# Designing a minibinder against a PASTA domain-containing protein

The target is a PASTA domain-containing protein from Kutzneria sp., possibly a single domain of it: MPDLVGKTVWDADNAVPFGTRLLLVDGTGAHRKVVWPGSWQVCKQDPAAGTPLTSATAVTLTVVKLEEKC

The starting binder has 93 residues: DKNLLIYIFRRIIREIRELLEAGRIAAAFRALVELVRELREEFEEEKEELEEMEEEVEEFAKMAASSSSKSDARRRLRKFLRFLEQFVESLAA

The two are predicted to dock like this:
Amino acid sequence: MPDLVGKTVWDADNAVPFGTRLLLVDGTGAHRKVVWPGSWQVCKQDPAAGTPLTSATAVTLTVVKLEEKC
Amino acid sequence: DKNLLIYIFRRIIREIRELLEAGRIAAAFRALVELVRELREEFEEEKEELEEMEEEVEEFAKMAASSSSKSDARRRLRKFLRFLEQFVESLAA
Repeated sequence: MPDLVGKTVWDADNAVPFGTRLLLVDGTGAHRKVVWPGSWQVCKQDPAAGTPLTSATAVTLTVVKLEEKC
Repeated sequence: DKNLLIYIFRRIIREIRELLEAGRIAAAFRALVELVRELREEFEEEKEELEEMEEEVEEFAKMAASSSSKSDARRRLRKFLRFLEQFVESLAA
């Protein structure tokens, strides 16, 4: 499992194996929709970096806008 | 009418995928730019993100037109379509 914290969601998607399911959670709790993944950054990830990935693994990313602080 | 807009946008995404499968990469990117523009006009709350996405799609379309690698252009187009489809489906929730 790569370290995705600090990447944009667009770049995080590039860093995971093809077909990996990304579940995006608004880190502010406002339940906003991610429209352009290049404008959102990753604050937290699950599974943690270094965790082995399987074909069934879903990755949950807690994200905020680039202008926001984690 | 939100349900009608969702239906229309689903149809456009499907048409872009069909162009992509036919090898019509330049036409698919042109249609994608138009789709993002239409979404920007319809969704005021998401307008800023859609403007940023429009700029990125236009840049990739120019790069794809000058590139000899069609597999990379196809991959990026599918990625744009996947995120746009997720957005459209979230409207249906």

The site includes the target's helical residues V9, W10, D13 and N14, and a stretch from K33 to W40. Binder helix 3 lies against target V35 and W36, while helix 4 runs past W10 and D13 toward K33.

All structures and outcomes here are computed, and none is measured. Each candidate is made from, and compared with, the best design so far, called the current lead.

## 1. R82K

Binder R82, in helix 4, forms a salt bridge with target D13. The R82K variant is predicted to bind more tightly than the starting design and becomes the current lead. Lysine keeps the bridge, so the contacts do not explain the gain.

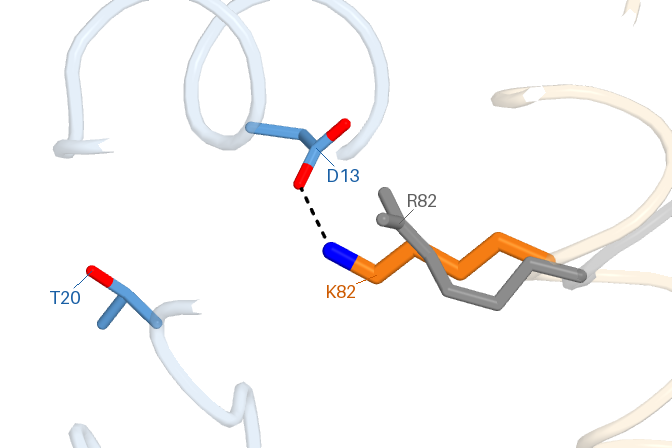
R82K beside target D13 and T20, with the old side chain gray, the new one orange and target residues blue. Here and below, any dashes link polar atoms that lie close in one sampled model; the text counts only contacts that most of the models share.

## 2. Q86I

Binder Q86, in helix 4, grazes target L22. With Q86I, the binder ends up binding better in the model, and the replacement stays. Isoleucine lightly touches target L22 and L24, and binder K82 and F83 now pack against L22. A nonpolar side chain probably suits this leucine patch and helps its neighbors settle.

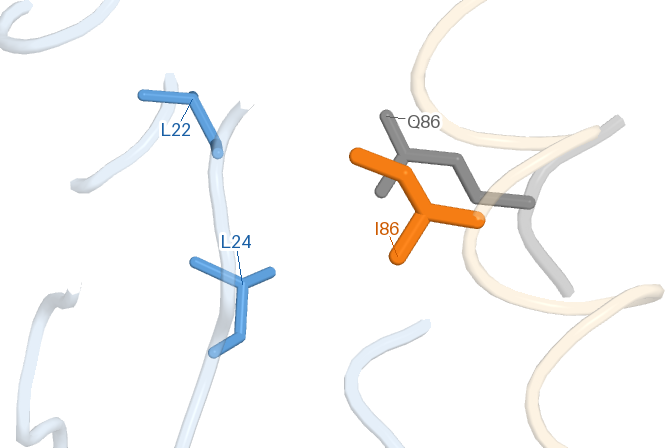
Q86I near target L22 and L24.

## 3. E49T

Binder E49, in helix 3, hydrogen-bonds to the backbone of target V35 and W36 and to S39 and W40, and pairs with K65. Placed in the current lead, E49T shifts predicted binding unfavorably and is dropped. Threonine keeps only the V35 packing and the W36 backbone bond. It likely lacks the reach and charge for the rest.

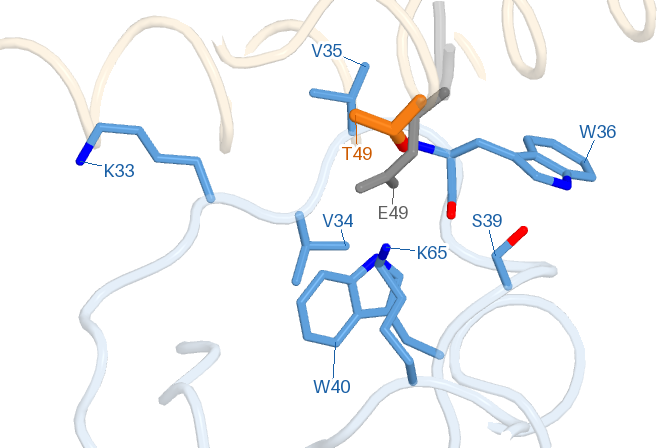
E49T with target K33 to W36, S39, W40 and K65.

## 4. M53W

Binder M53, in helix 3, rests on target W36. Introduce M53W and the result is a large decline in predicted binding, so methionine stays. Tryptophan touches target V35 and W36 and bonds to the V35 backbone. These added contacts do not explain the loss, though the double ring may be too bulky.

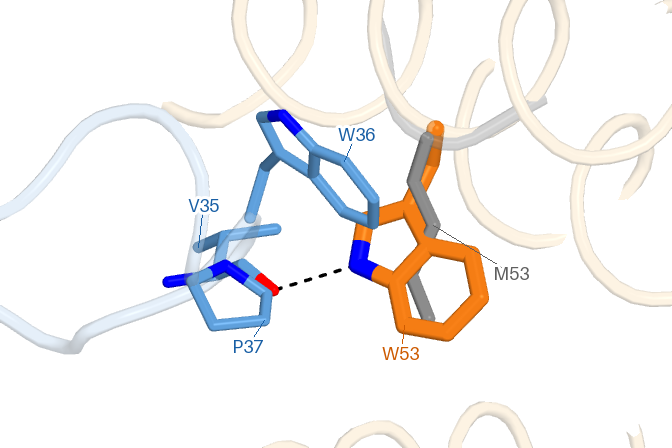
M53W against target V35, W36 and P37.

## 5. M53N and L91I

Binder M53 contacts target W36, and L91, in helix 4, contacts target K33. For this variant, the modelled interface binds far worse, and neither replacement is kept. Asparagine still touches W36, but isoleucine finds no stable partner. A polar amide may cover tryptophan poorly, yet either replacement could be responsible.

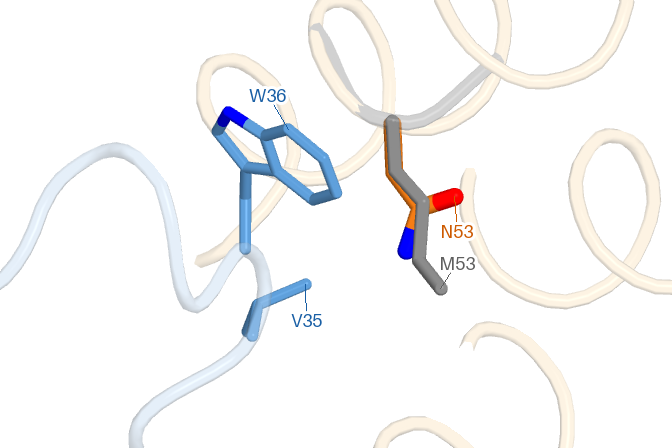
M53N beside target V35 and W36.

## 6. F80Y

Binder F80, in helix 4, packs against target W10 and W36. The F80Y complex is predicted to bind about as tightly as the current lead, which keeps F80. Tyrosine touches both tryptophans, and binder R76 picks up W10. The shared ring apparently does the work, with little effect from the hydroxyl.

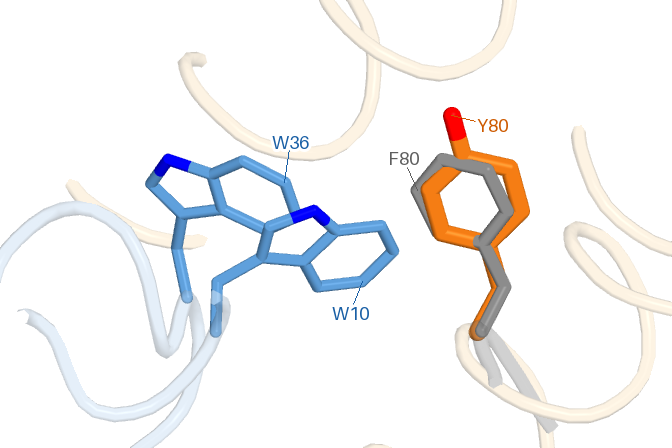
F80Y with target W10 and W36.

## 7. F83M

Binder F83, in helix 4, sits among target V9, W10, D13, L22 and P37. With F83M, the binder is expected to bind far worse, and the candidate is set aside. Methionine retains only D13 and P37. A thin, flexible chain probably cannot fill the space as a flat ring does.

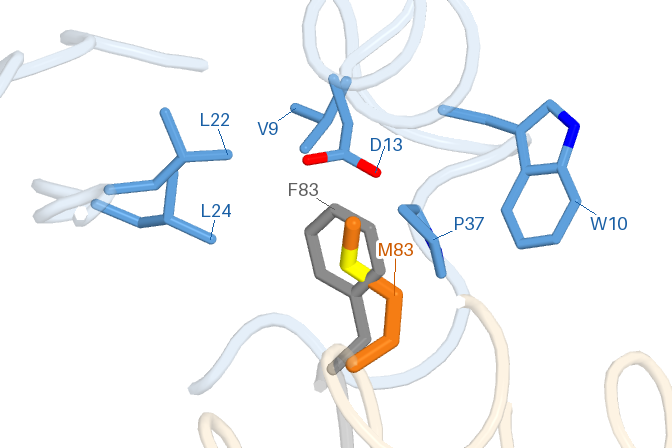
F83M amid target V9, W10, D13, L22, L24 and P37.

## 8. F83Y

This replacement adds a hydroxyl to the same binder ring, which spans target V9, L22 and P37. F83Y shifts computed binding sharply downward and is discarded. Tyrosine hydrogen-bonds to target D13 but loses V9 and L22, and binder contacts with target F18, T20 and W36 lapse elsewhere. Accommodating the hydroxyl may pull the ring from its nonpolar seat.

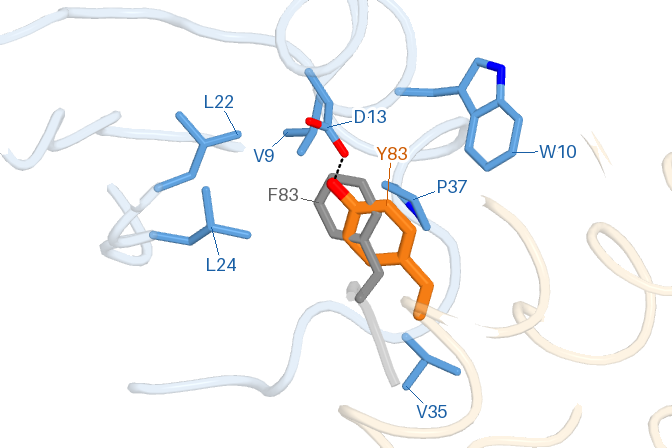
F83Y amid target V9, W10, D13, L22, L24, V35 and P37.

## 9. F83L

Leucine now replaces binder F83 in its largely nonpolar cluster of target residues. The result is a steep decline in predicted binding, and F83 stays. No reliable bound arrangement emerges, so no new contacts can be described. Hydrophobicity alone seems insufficient here.

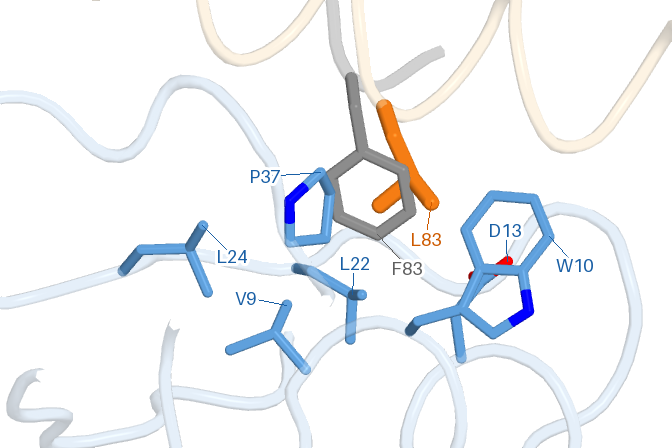
F83L with target V9, W10, D13, L22, L24 and P37.

## 10. I86T

Binder I86 brushes target L22 and L24. The I86T interface is computed to bind far worse, so isoleucine remains. Threonine makes no lasting contact, binder K82 and F83 lose target L22, and binder R78 loses target F18. As with glutamine, a polar group here seems to leave the neighbors less well seated. Even a light contact can matter.

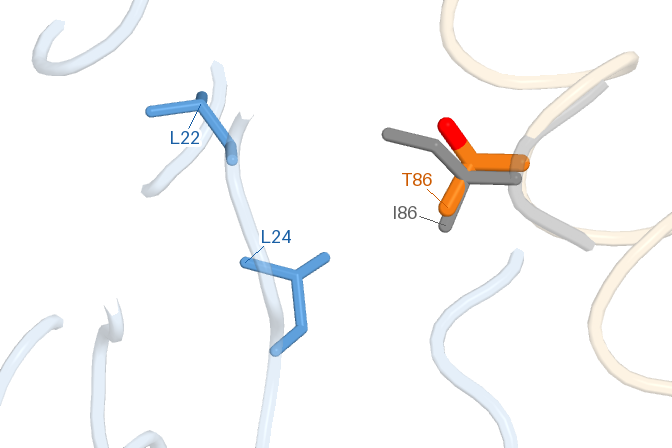
I86T near target L22 and L24.

## 11. E46L and M53E

Binder E46, in a loop, touches target V35, while M53 touches target W36. The double variant is predicted to bind far less tightly than the current lead and is dropped. The model cannot place it with confidence. A charge against W36 could be costly, but the two effects cannot be separated.

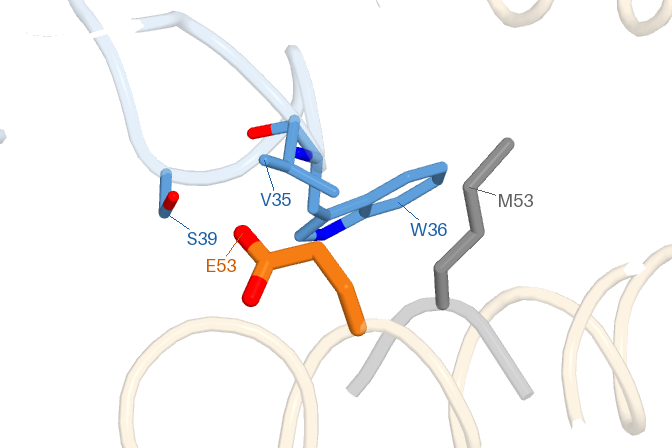
M53E, laid onto the earlier design's pose, with target V35, W36 and S39.

## 12. R78F and K79R

In helix 4, binder R78 lies on target F18. Binder K79 touches target W10 and D13 and hydrogen-bonds to N14 and the W10 backbone. With R78F and K79R, predicted binding ends up better, and both are carried forward.

F78 sets an aromatic ring against target F18, which binder R75 now also touches. R79 keeps the backbone bond, packs on W10 and N14, and forms a salt bridge with D13. Either the ring pairing or the bridge could account for the gain.

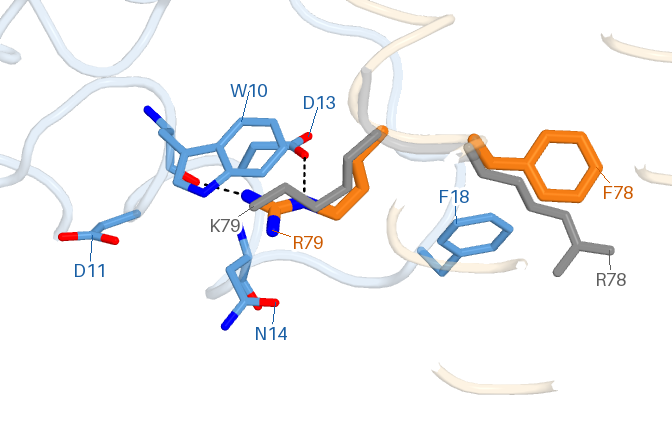
K79R and R78F with target W10, D11, D13, N14 and F18.

## 13. R79G and K82L

Binder R79 and K82 both form salt bridges with target D13, and K82 also reaches target L22 and the T20 backbone. Together, R79G and K82L shift modelled binding strongly for the worse and are not kept. Only faint contacts remain at these positions, and binder F83 loses L22. Removing both positive partners of D13 is a likely cause, and glycine may also loosen the helix.

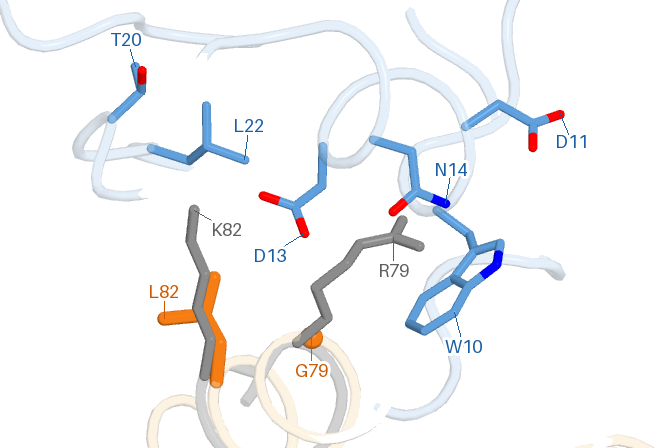
R79G and K82L with target W10, D11, D13, N14, T20 and L22.

## 14. E56Q

Binder E56, in helix 3, leans on target W36. Introducing E56Q brings no clear shift in predicted binding, and the current lead stands. Glutamine makes the same contact, suggesting that the charge matters little.

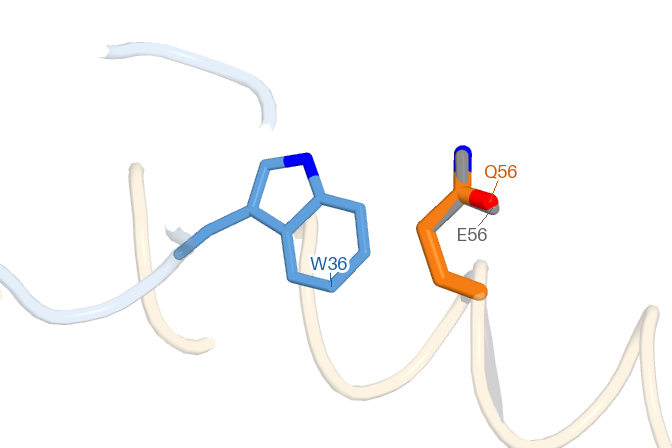
E56Q beside target W36.

## 15. E56V and F83R

Binder E56 touches target W36, and F83 now contacts target L24 along with its earlier partners. With E56V and F83R, the interface is expected to bind far worse, and both are discarded. No dependable pose is found. A charge in the nonpolar seat is the likelier culprit, given the other results at 83, but valine is not tested alone.

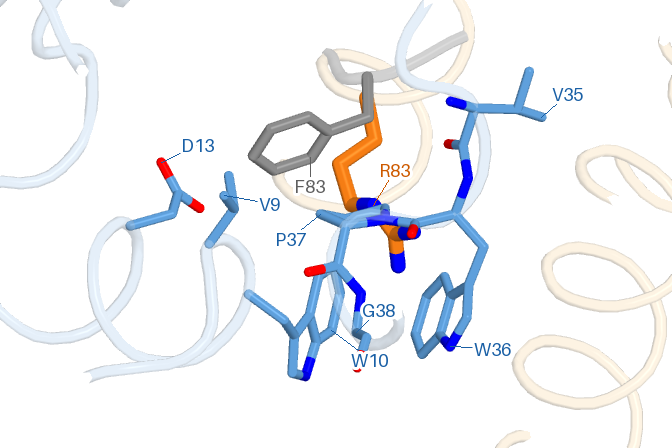
F83R, laid onto the earlier design's pose, with target V9, W10, D13 and V35 to G38.

## 16. M53F and F87Y

Binder M53 contacts target W36, while F87, in helix 4, contacts target K33 and V35. This complex is predicted to bind more tightly, and the variant becomes the current lead. F53 covers both V35 and W36, and Y87 keeps the partners F87 had. A single ring at 53 may add packing without tryptophan's bulk, although neither replacement can be credited separately.

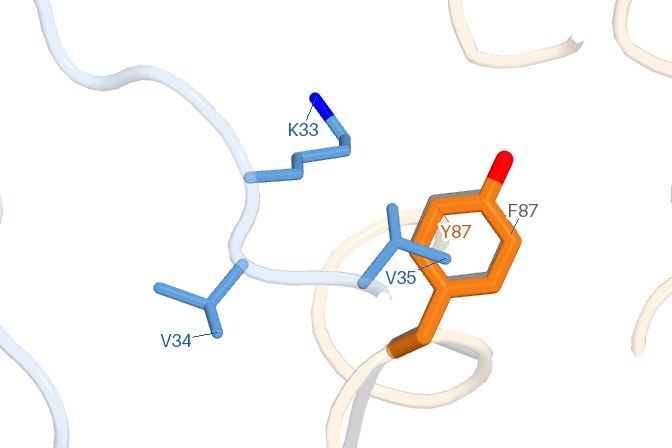
F87Y against target K33, V34 and V35.

## 17. E49D and R79F

Binder E49 hydrogen-bonds to target W40 and the W36 backbone, and R79 bonds to target D13 and the W10 backbone. With E49D and R79F, computed binding ends up far worse, so neither stays. The shorter aspartate only packs on target V35. Phenylalanine touches target W10, D13, N14 and F18 but makes no polar bonds. Losing those bonds at either position, or both, probably outweighs the added packing.

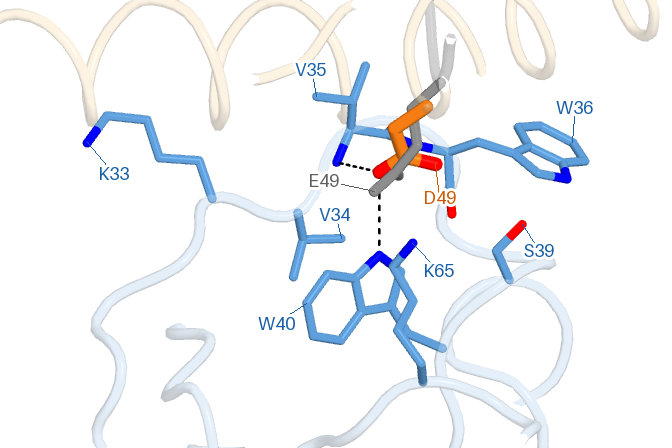
E49D with target K33 to W36, S39, W40 and K65.

## 18. R79T

Binder R79, which engages target W10, D13 and N14, is now changed alone. R79T shifts predicted binding unfavorably and is dropped. Threonine keeps only packing on W10, and binder F83 loses its own W10 contact. The position appears to need a long, positive hydrogen-bond donor.

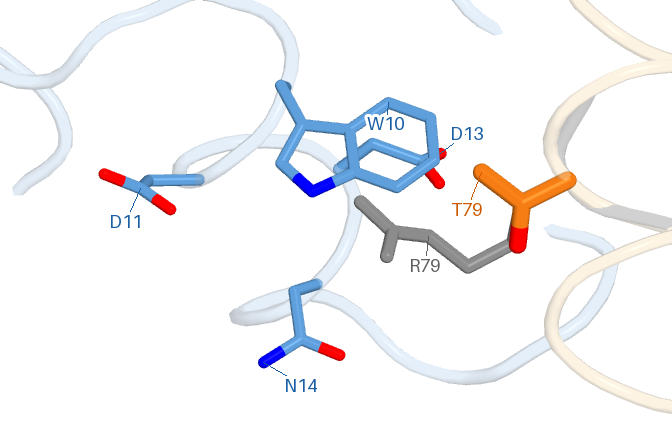
R79T with target W10, D11, D13 and N14.

## 19. F83Q

Binder F83 packs against target V9, W10, D13, L22 and P37. Introduce F83Q and predicted binding falls steeply, leaving the current lead unchanged. Glutamine keeps only W10 and P37, while binder R79 trades its W10 backbone bond for bonds to target D13 and N14. The amide probably fills this nonpolar space poorly.

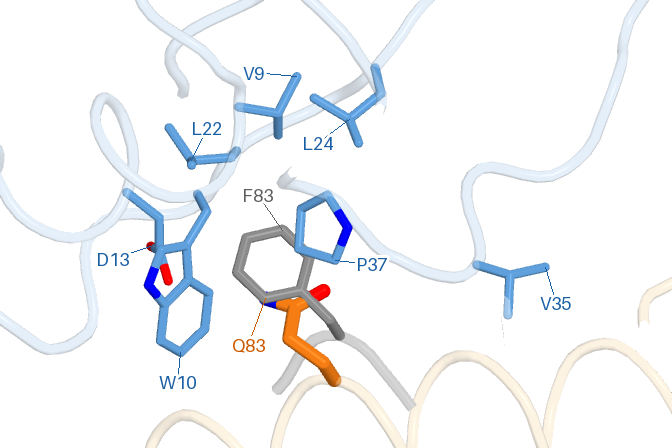
F83Q amid target V9, W10, D13, L22, L24, V35 and P37.

## The final design and what the target favors

The best design is candidate 16, carrying M53F, R78F, K79R, R82K, Q86I and F87Y: DKNLLIYIFRRIIREIRELLEAGRIAAAFRALVELVRELREEFEEEKEELEEFEEEVEEFAKMAASSSSKSDARRRLFRFLKFLEIYVESLAA

It is predicted to bind far better than the starting design, with a confidently modelled interface.

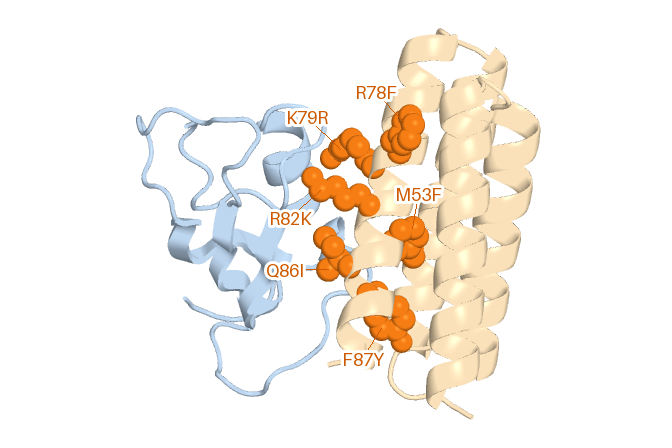
The final complex, with the target pale blue, the binder pale orange and side chains that differ from the start as orange spheres.

The predictions most clearly favor phenylalanine at binder position 83, among target V9, W10, L22 and P37. Every alternative tried, even tyrosine, comes with a large loss. Beside it, they favor nonpolar isoleucine at 86, facing the target's leucine patch.

Around target D13, they favor long, positive side chains, with arginine at binder 79 and lysine at 82. At binder 49, glutamate supplies the reach to bond with target W40 and the W36 backbone.

Aromatic rings at binder 53, 78 and 87 appear to suit target W36, F18 and V35, though those replacements are only tested in pairs. Binder 80 tolerates tyrosine, and 56 tolerates glutamine. The predictions argue against tryptophan at 53, polar residues at 83 or 86, and shortening the side chains at 49 or 79.